# Nanobody variants against a mannose-6-phosphate isomerase

The nanobody covered a surface of mannose-6-phosphate isomerase from Candidatus Peregrinibacteria made up of a largely hydrophobic strand, a neighbouring helix and the surrounding loops. All structures and binding effects were computed, not measured, and may be mistaken.

Target sequence: MFPVLTNKAMKLRIEEAVAVLKEPWSPVEIGWFNDQVIRLALFRGEYHWHIHEREDEAFLVHNGKLTIQLRDRENIVLHAGEMGVVPKGTEHCPKCEKDTYVLMIEPATLQSEGDR

Starting nanobody: EVQLVESGGGLVQAGGSLRLFCAASGFTVSNFATSWLRQAPGKRREWVALILPNGNTFYADSVKDRFTISRDNAKNTVSLQMNSLKPEDTAIYFCARHATLLFYDSDSFRDYWGQGTQVTVSS

Predicted starting complex, target first:
């Protein structure tokens, strides 16, 4: 039985959370605030190209190196401790050469697979 | 063992109301984000509503102001009040519990879905 979390401040240690991630490209929610969610995922290899028509998406690299490929623009390369924002309506495709652990800060309604 | 069971579906005339229930076992509903989704025959599954652990709620444009998602912590249920029903609301409705890493329990690391409940709105 998990404790009830409503109206409580919560703490999560990212290093401990990443240790339990087994499946790549399977974002898991680690925090909710206002209309936003923080998702944590293991990135491995190359995802698919996708677009979020209504939502900006922030990426913060906890461990590893993330390349965010952007349609018809220069890629964004993020090392551990770095973050970037992909604005709504921008087609993008994340990729990495080694296992990379990424936090995504985004609206709670965002669909991780993209709108189309 | 984590389980979600939807109920409350049925046949209703256009303009009518129906209340769906999602009974949860094996976890506390207020600790997780929960969604309602629906799938009409021959169509893709469509997100309908979301309730977050902090109590904030969100709705698809097609159901906004007609549907209300809510949570009863004492009964460990999530419900969907559906008002002003239209024939296009006809679908199988599913509740889904979102995965989270806030708890160090492997069952919390996965999304779970119910088997669904049929809603049919006649014109």
């Amino acid at each position: 039985m998990f404790p009830v979390l409503t109206n409580k401040a919560m703490k999560l240690r990212i290093e401990e959370a990443v240790a339990v991630l087994k499946e790549p490209w399977s974002p898991v929610e680690i925090g909710w605030f206002n209309d936003q969610v923080i998702r944590l995922a293991l990135f491995r290899g190359e995802y698919h190209w996708h677009i979020h028509e209504r939502e900006d998406e922030a990426f913060l690299v906890h461990n590893g190196k993330l390349t965010i490929q952007l349609r018809d623009r220069e890629n964004i390369v993020l090392h551990a401790g770095e973050m970037g924002v992909v604005p709504k309506g921008t087609e993008h495709c994340p990729k990495c050469e080694k296992d990379t652990y990424v936090l995504m800060i985004e609206p709670a309604t965002l669909q991780s697979e993209g709108d189309r | 063992e984590v389980q979600l069971v939807e109920s409350g579906g049925g046949l209703v005339q256009a303009g009518g109301s129906l209340r769906l229930f999602c009974a949860a076992s094996g976890f506390t509903v207020s600790n997780f984000a929960t969604s309602w989704l629906r799938q009409a025959p021959g169509k893709r599954r469509e997100w309908v509503a979301l309730i977050l652990p902090n109590g904030n709620t969100f709705y698809a444009d097609s159901v906004k102001d007609r549907f209300t998602i809510s949570r009863d912590n004492a009964k460990n249920t999530v419900s969907l009040q559906m008002n002003s029903l239209k024939p296009e609301d006809t679908a199988i409705y599913f509740c889904a519990r979102h995965a989270t890493l806030l708890f160090y329990d492997s069952d919390s690391f996965r999304d779970y879905w119910g088997q669904g409940t049929q809603v049919t709105v006649s014109s």

Numbering is sequential along each chain, without an antibody scheme. Initially, the binder's CDR3 lay along target residues Val28 to Trp32 and reached the helix at Ala17 and Val20. CDR1 and CDR2 also met target Trp32, with CDR2 extending to target Asp35, Ala108 and Thr109. Each binder mutant was made from and compared with the reference, the best design up to that point.

## 1. p.Ser30Tyr + p.Phe109Ala

The mutant p.Ser30Tyr + p.Phe109Ala ranked lower than the starting design. Binder Ser30 had only grazed target Val4, while binder Phe109 had rested on target Val20. The mutant could not be placed reliably, so added bulk in CDR1 and lost hydrophobic cover on the helix both remained possible causes.

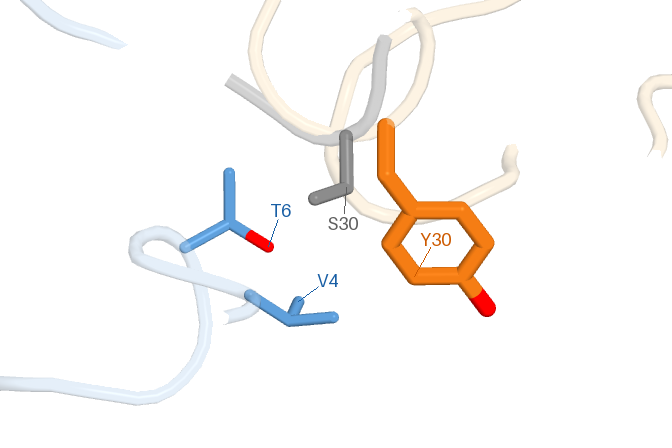
The edit p.Ser30Tyr is shown with the old side chain in gray, the new one in orange, and target Val4 and Thr6 in blue. Each close-up shows one of several predicted models, with close polar atoms joined by dashes; the discussion ignores those that don't recur across predictions.

## 2. p.Thr28Pro + p.Ala33Thr

With p.Thr28Pro + p.Ala33Thr, the nanobody was predicted to bind far better, and it became the reference. Binder Pro28 packed against target Phe2, which threonine had scarcely reached. Binder Ala33 had simply leaned on target Trp32, whereas Thr33 hydrogen-bonded to both Trp32 and Glu29 of the target. Binder Leu52 also gained contact with target Val37. A well-placed hydroxyl and a stiffer CDR1 could each have contributed.

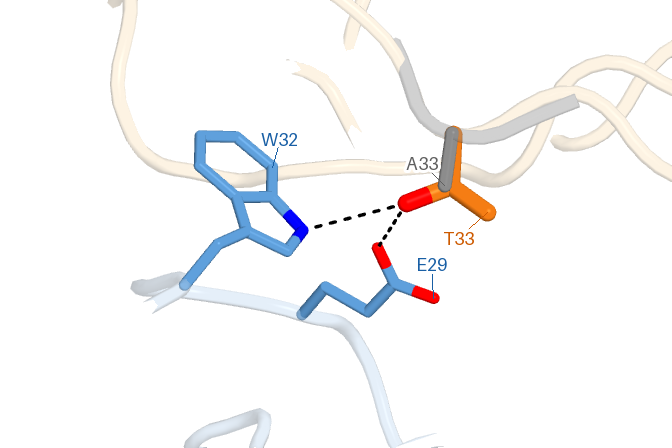
The edit p.Ala33Thr appears beside target Glu29 and Trp32.

## 3. p.Pro53Ile + p.Leu101Tyr

The pair p.Pro53Ile + p.Leu101Tyr gave a much poorer predicted binder. In the reference, binder Pro53 touched target Trp32, and binder Leu101 sat among target Ala17, Val20, Leu21, Val28 and Ile30. No dependable complex emerged. Tyrosine may have been too large for that aliphatic pocket, or losing proline may have loosened CDR2.

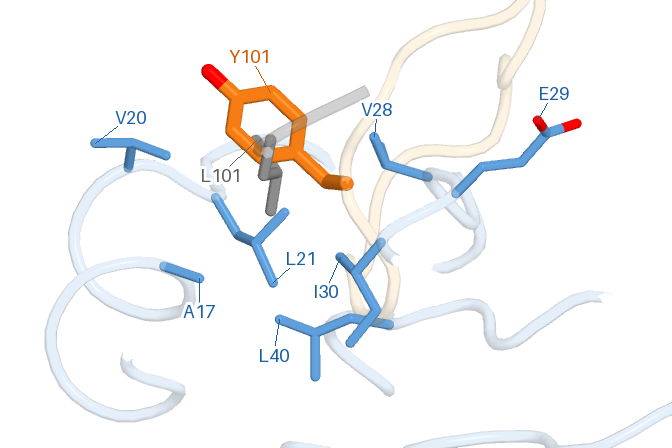
The edit p.Leu101Tyr is laid onto the reference pose among target Ala17, Val20, Leu21, Val28 and Ile30.

## 4. p.Ala99Leu + p.Leu101Asn

By the model, p.Ala99Leu + p.Leu101Asn was far less likely to bind. Binder Ala99 and Leu101 had both contacted target Val28 and formed main-chain hydrogen bonds with target Glu29. The mutant's binding mode was uncertain. Leucine might have crowded this backbone pairing, while polar asparagine would be expected to suit the hydrophobic pocket poorly.

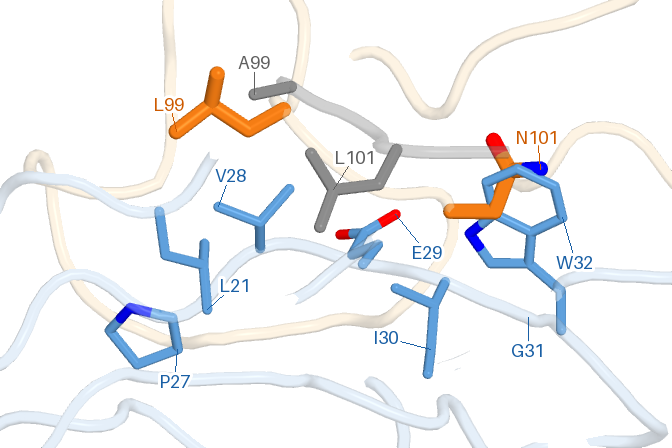
The edits p.Ala99Leu + p.Leu101Asn are overlaid on the reference pose near target Leu21, Val28, Glu29 and Ile30.

## 5. p.Leu50Phe + p.Leu52Ile

The mutant p.Leu50Phe + p.Leu52Ile ranked higher, and both edits were carried forward. Binder Phe50 kept the leucine's contact with target Ala108 and extended to Thr109. Binder Ile52 lay against target Trp32, whereas Leu52 had met target Val37 and Ala108. Binder Trp47 left target Thr109, and binder Ala99 lost its backbone bond to target Glu29. A closer hydrophobic fit in CDR2 plausibly outweighed these losses, although neither edit was tested alone.

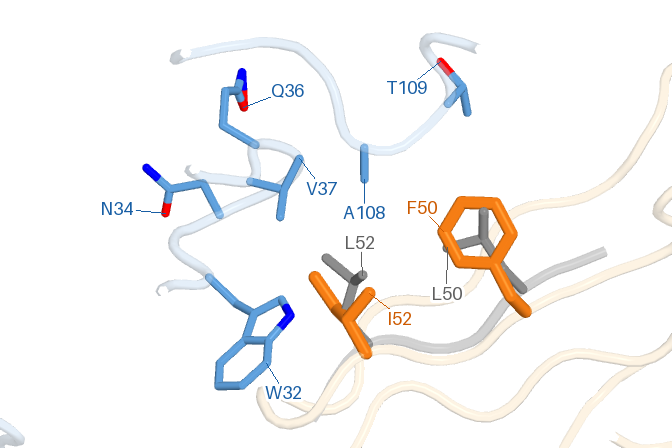
The edits p.Leu50Phe + p.Leu52Ile are drawn with target Trp32, Val37, Ala108 and Thr109.

## 6. p.Gly26Ser + p.Leu101Val

The edits p.Gly26Ser + p.Leu101Val left the ranking about unchanged and were not retained. Binder Gly26 had brushed target Phe2, and serine made no lasting contact. Binder Val101 still met target Ala17, Val20 and Val28, but gave up Leu21, Ile30 and the backbone bond to Glu29. In possible compensation, binder Ala99 regained that type of bond to target Glu29 and packed on target Val28, while binder Tyr104 reached target Glu16. The pocket appeared to tolerate a smaller aliphatic residue.

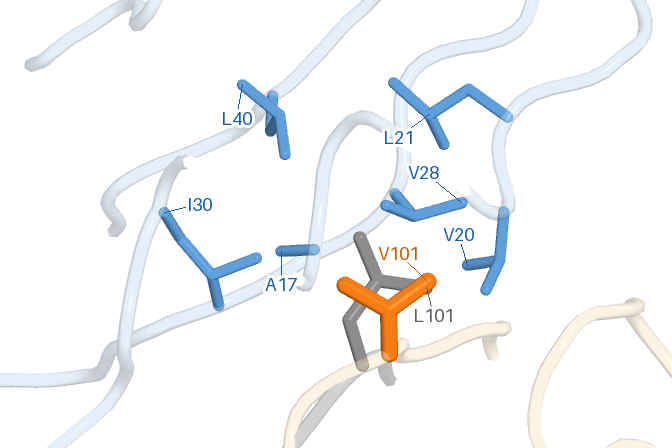
The edit p.Leu101Val is seen among target Ala17, Val20, Leu21, Val28 and Ile30.

## 7. p.Phe58Ile

The single edit p.Phe58Ile was markedly inferior by the score. Binder Phe58 had spanned target Asp35, Ala108 and Thr109, and isoleucine no longer reached Ala108. Binder Phe50 also lost that target residue, and binder His98 disengaged from target Glu29. Renewed contacts by binder Trp47 and Ala99 did not compensate. The broad aromatic ring probably helped to seat CDR2 across these loops.

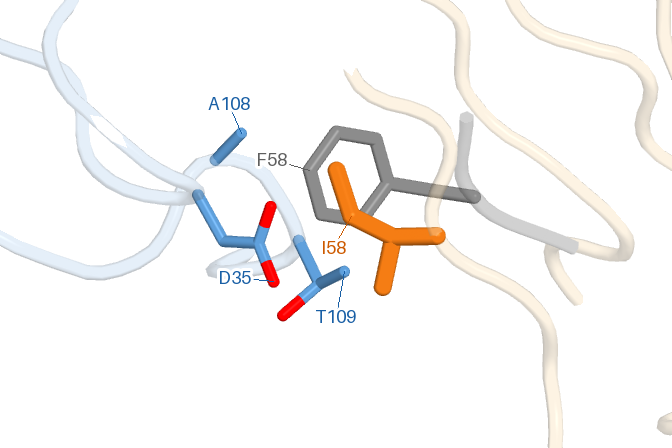
The edit p.Phe58Ile is shown against target Asp35, Ala108 and Thr109.

## 8. p.Phe50Leu + p.Ile52Asn

Far worse binding was predicted for p.Phe50Leu + p.Ile52Asn. Packing by binder Phe50 on target Ala108 and Thr109 dwindled to a faint touch on Ala108, and binder Asn52 hardly met target Trp32. Binder Asn54 and Asn56 lost hydrogen bonds to target Asn34 and Asp35, respectively, although binder Trp47 and Ala99 recovered contacts. Because Leu50 had been present in earlier references, the polar residue at position 52 was the likelier cause of so large a drop.

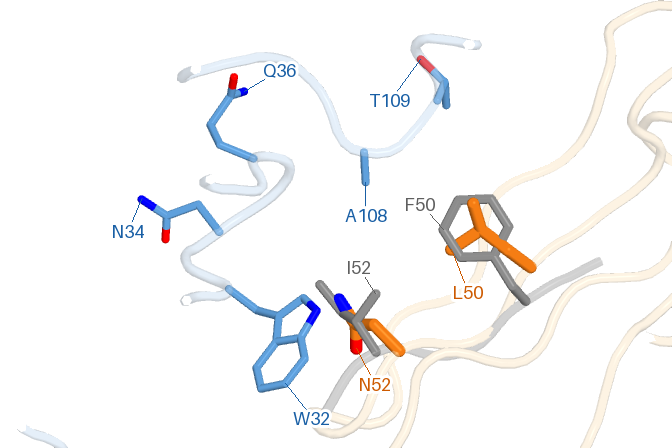
The edits p.Phe50Leu + p.Ile52Asn appear with target Trp32, Asn34, Ala108 and Thr109.

## 9. p.Asn31Tyr + p.Thr33Ala

The mutant p.Asn31Tyr + p.Thr33Ala ranked far lower. Binder Asn31 had hydrogen-bonded to the backbone of target Pro3 and Leu5, and binder Thr33 to target Glu29 and Trp32. No convincing pose remained. Removing both the amide and the threonine hydroxyl presumably left CDR1 poorly anchored, but their effects could not be separated.

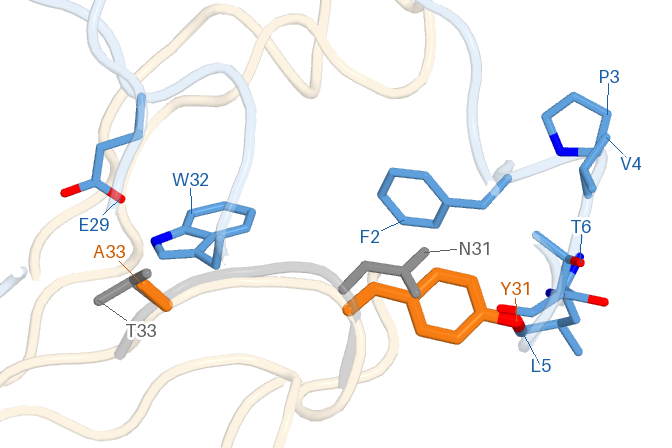
The edits p.Asn31Tyr + p.Thr33Ala are drawn near target Pro3, Leu5, Glu29 and Trp32.

## 10. p.Ala99Asp

On its own, p.Ala99Asp made the nanobody much less likely to bind, by the model. Binder Ala99 had only skimmed target Val28 and Glu29, yet the mutant had no well-defined placement. A carboxylate beside a hydrophobic valine and an acidic glutamate could incur both desolvation and repulsion. Even a lightly engaged position could therefore be restrictive.

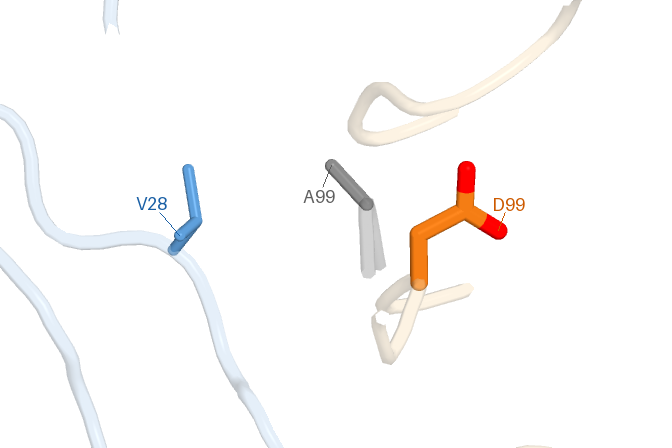
The edit p.Ala99Asp is shown next to target Val28.

## 11. p.Thr33Tyr + p.Leu101Tyr

A far poorer predicted binder resulted from p.Thr33Tyr + p.Leu101Tyr. Binder Thr33 had bonded to target Glu29 and Trp32, while binder Leu101 had filled the pocket between helix and strand. The new contacts could not be assigned with confidence. Either site may have lacked room for a phenolic ring.

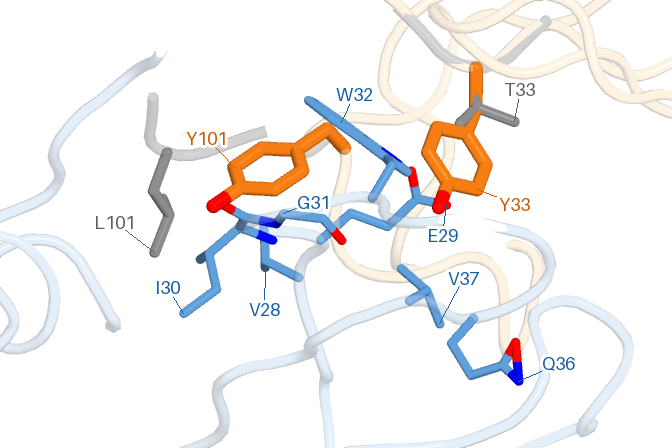
The edits p.Thr33Tyr + p.Leu101Tyr are superimposed on the reference pose by target Val28, Glu29, Ile30 and Trp32.

## 12. p.Ala99Val + p.Leu102Trp

The combination p.Ala99Val + p.Leu102Trp was greatly inferior by the score. Binder Val99 packed on target Val28 more fully than alanine had. Binder Trp102 retained the leucine's contacts with target Leu12, Ile30 and Trp32, added Met10 and Lys11, and hydrogen-bonded to the Ile30 backbone. Binder His98 stopped packing on target Glu29. These changes, mostly gains, did not explain the decline.

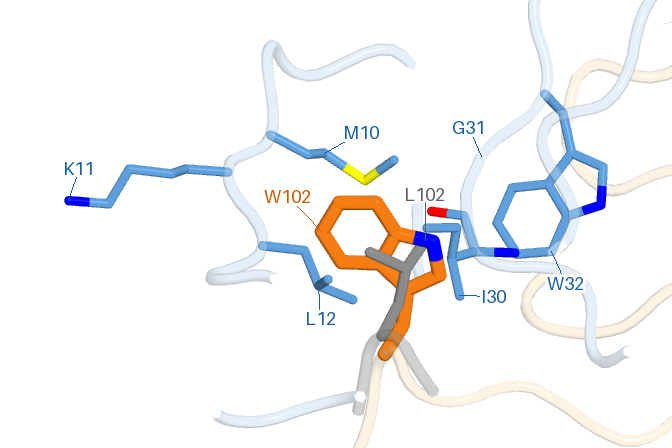
The edit p.Leu102Trp is seen with target Met10, Lys11, Leu12, Ile30 and Trp32.

## 13. p.Pro53Ile + p.Ala99Phe

The mutant p.Pro53Ile + p.Ala99Phe was predicted to bind much worse. Binder Pro53 had rested against target Leu5 and Trp32, with binder Ala99 just touching target Val28 and Glu29. No trustworthy arrangement was obtained. Phenylalanine may have pushed CDR3 off the strand, although the proline replacement, shared with mutant 3, could equally have been responsible.

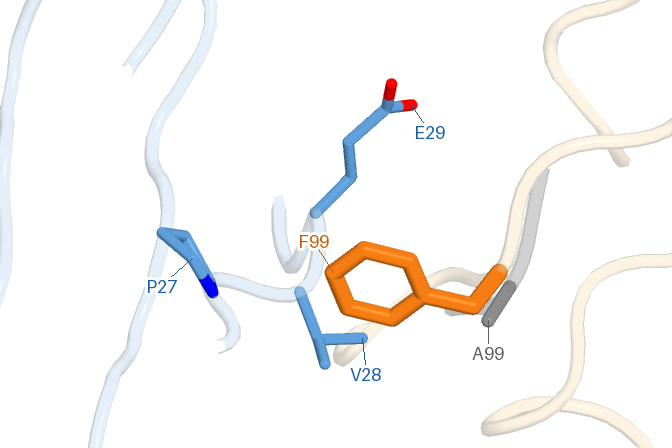
The edit p.Ala99Phe is laid onto the reference pose beside target Pro27, Val28 and Glu29.

## 14. p.Ser106Pro

The edit p.Ser106Pro produced a better predicted binder, which became the reference. Neither serine nor proline made steady contact with the target, but binder Phe32 and Ser108 now packed against target Phe2. Proline restricts backbone rotation and may have acted indirectly by favoring a suitable CDR3 shape.

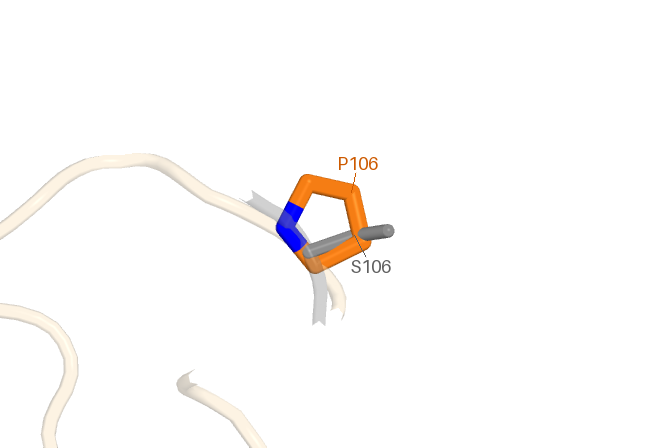
The edit p.Ser106Pro is shown with no target residue close enough to be drawn.

## 15. p.Thr33Asn

With p.Thr33Asn, the design ranked much lower. Binder Asn33 hydrogen-bonded to and packed against target Glu29 but lacked the threonine's bond to target Trp32. Binder His98 lost its hold on target Glu29, and binder Phe27 left target Phe2. Polarity alone seemed insufficient, perhaps because the longer amide competed with His98 for the glutamate.

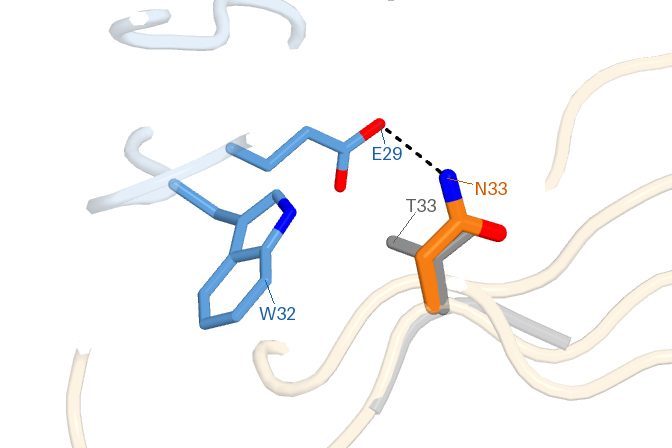
The edit p.Thr33Asn appears beside target Glu29 and Trp32.

## 16. p.Thr100Glu + p.Ser108Gly

By the model, p.Thr100Glu + p.Ser108Gly was far less likely to bind. Binder Thr100 had hydrogen-bonded to the backbone of target Glu29 and touched target Trp32, while binder Ser108 had met target Phe2. The mutant's pose was unresolved. Charge repulsion near target Glu29, or a CDR3 made more flexible by glycine, could have accounted for this.

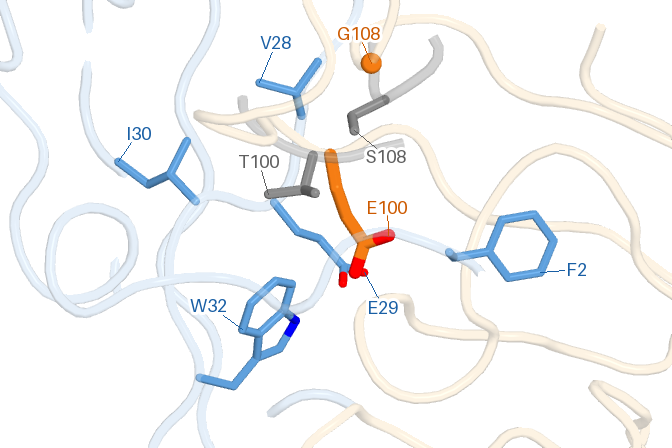
The edits p.Thr100Glu + p.Ser108Gly are drawn with target Phe2, Glu29 and Trp32.

## The best design and the target's preferences

Mutant 14 was the best design and ranked far higher than the start. It carried p.Thr28Pro + p.Ala33Thr + p.Leu50Phe + p.Leu52Ile + p.Ser106Pro, and its interface was predicted with confidence.

Final nanobody: EVQLVESGGGLVQAGGSLRLFCAASGFPVSNFTTSWLRQAPGKRREWVAFIIPNGNTFYADSVKDRFTISRDNAKNTVSLQMNSLKPEDTAIYFCARHATLLFYDPDSFRDYWGQGTQVTVSS

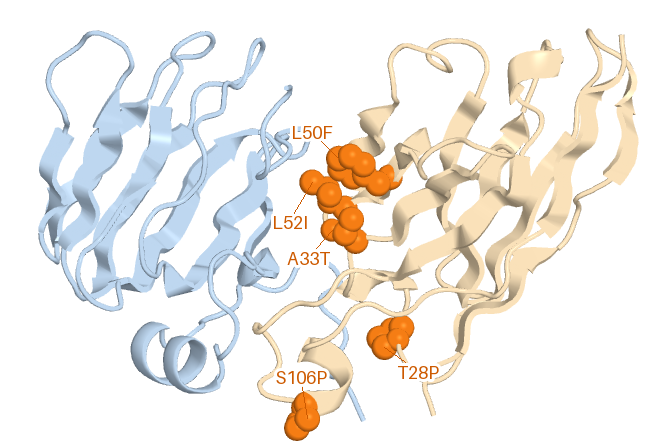
The whole final complex is shown with the target in pale blue, the binder in pale orange and side chains differing from the start as orange spheres.

The predictions favored compact hydrogen-bonding groups at target Glu29 and Trp32, supplied by binder Thr33, His98 and Thr100. Beside them, the pocket between helix and strand suited an aliphatic residue at binder position 101, either leucine or apparently valine. In CDR2, the preferred arrangement placed aromatic Phe58 and Phe50 over target Ala108 and Thr109, with hydrophobic Ile52 and Pro53 against target Trp32. Binder Pro28 and Asn31 engaged the target's N-terminal segment, and proline at binder position 106 helped without steady contact.

The clearest binder substitutions to avoid, each tested alone, were asparagine at 33, isoleucine at 58 and aspartate at 99. Paired edits argued less directly against larger residues at 99, tyrosine or asparagine at 101, asparagine at 52, isoleucine at 53, glutamate at 100 and tryptophan at 102. Along the target strand, the predictions favored closely fitting side chains over added bulk or negative charge.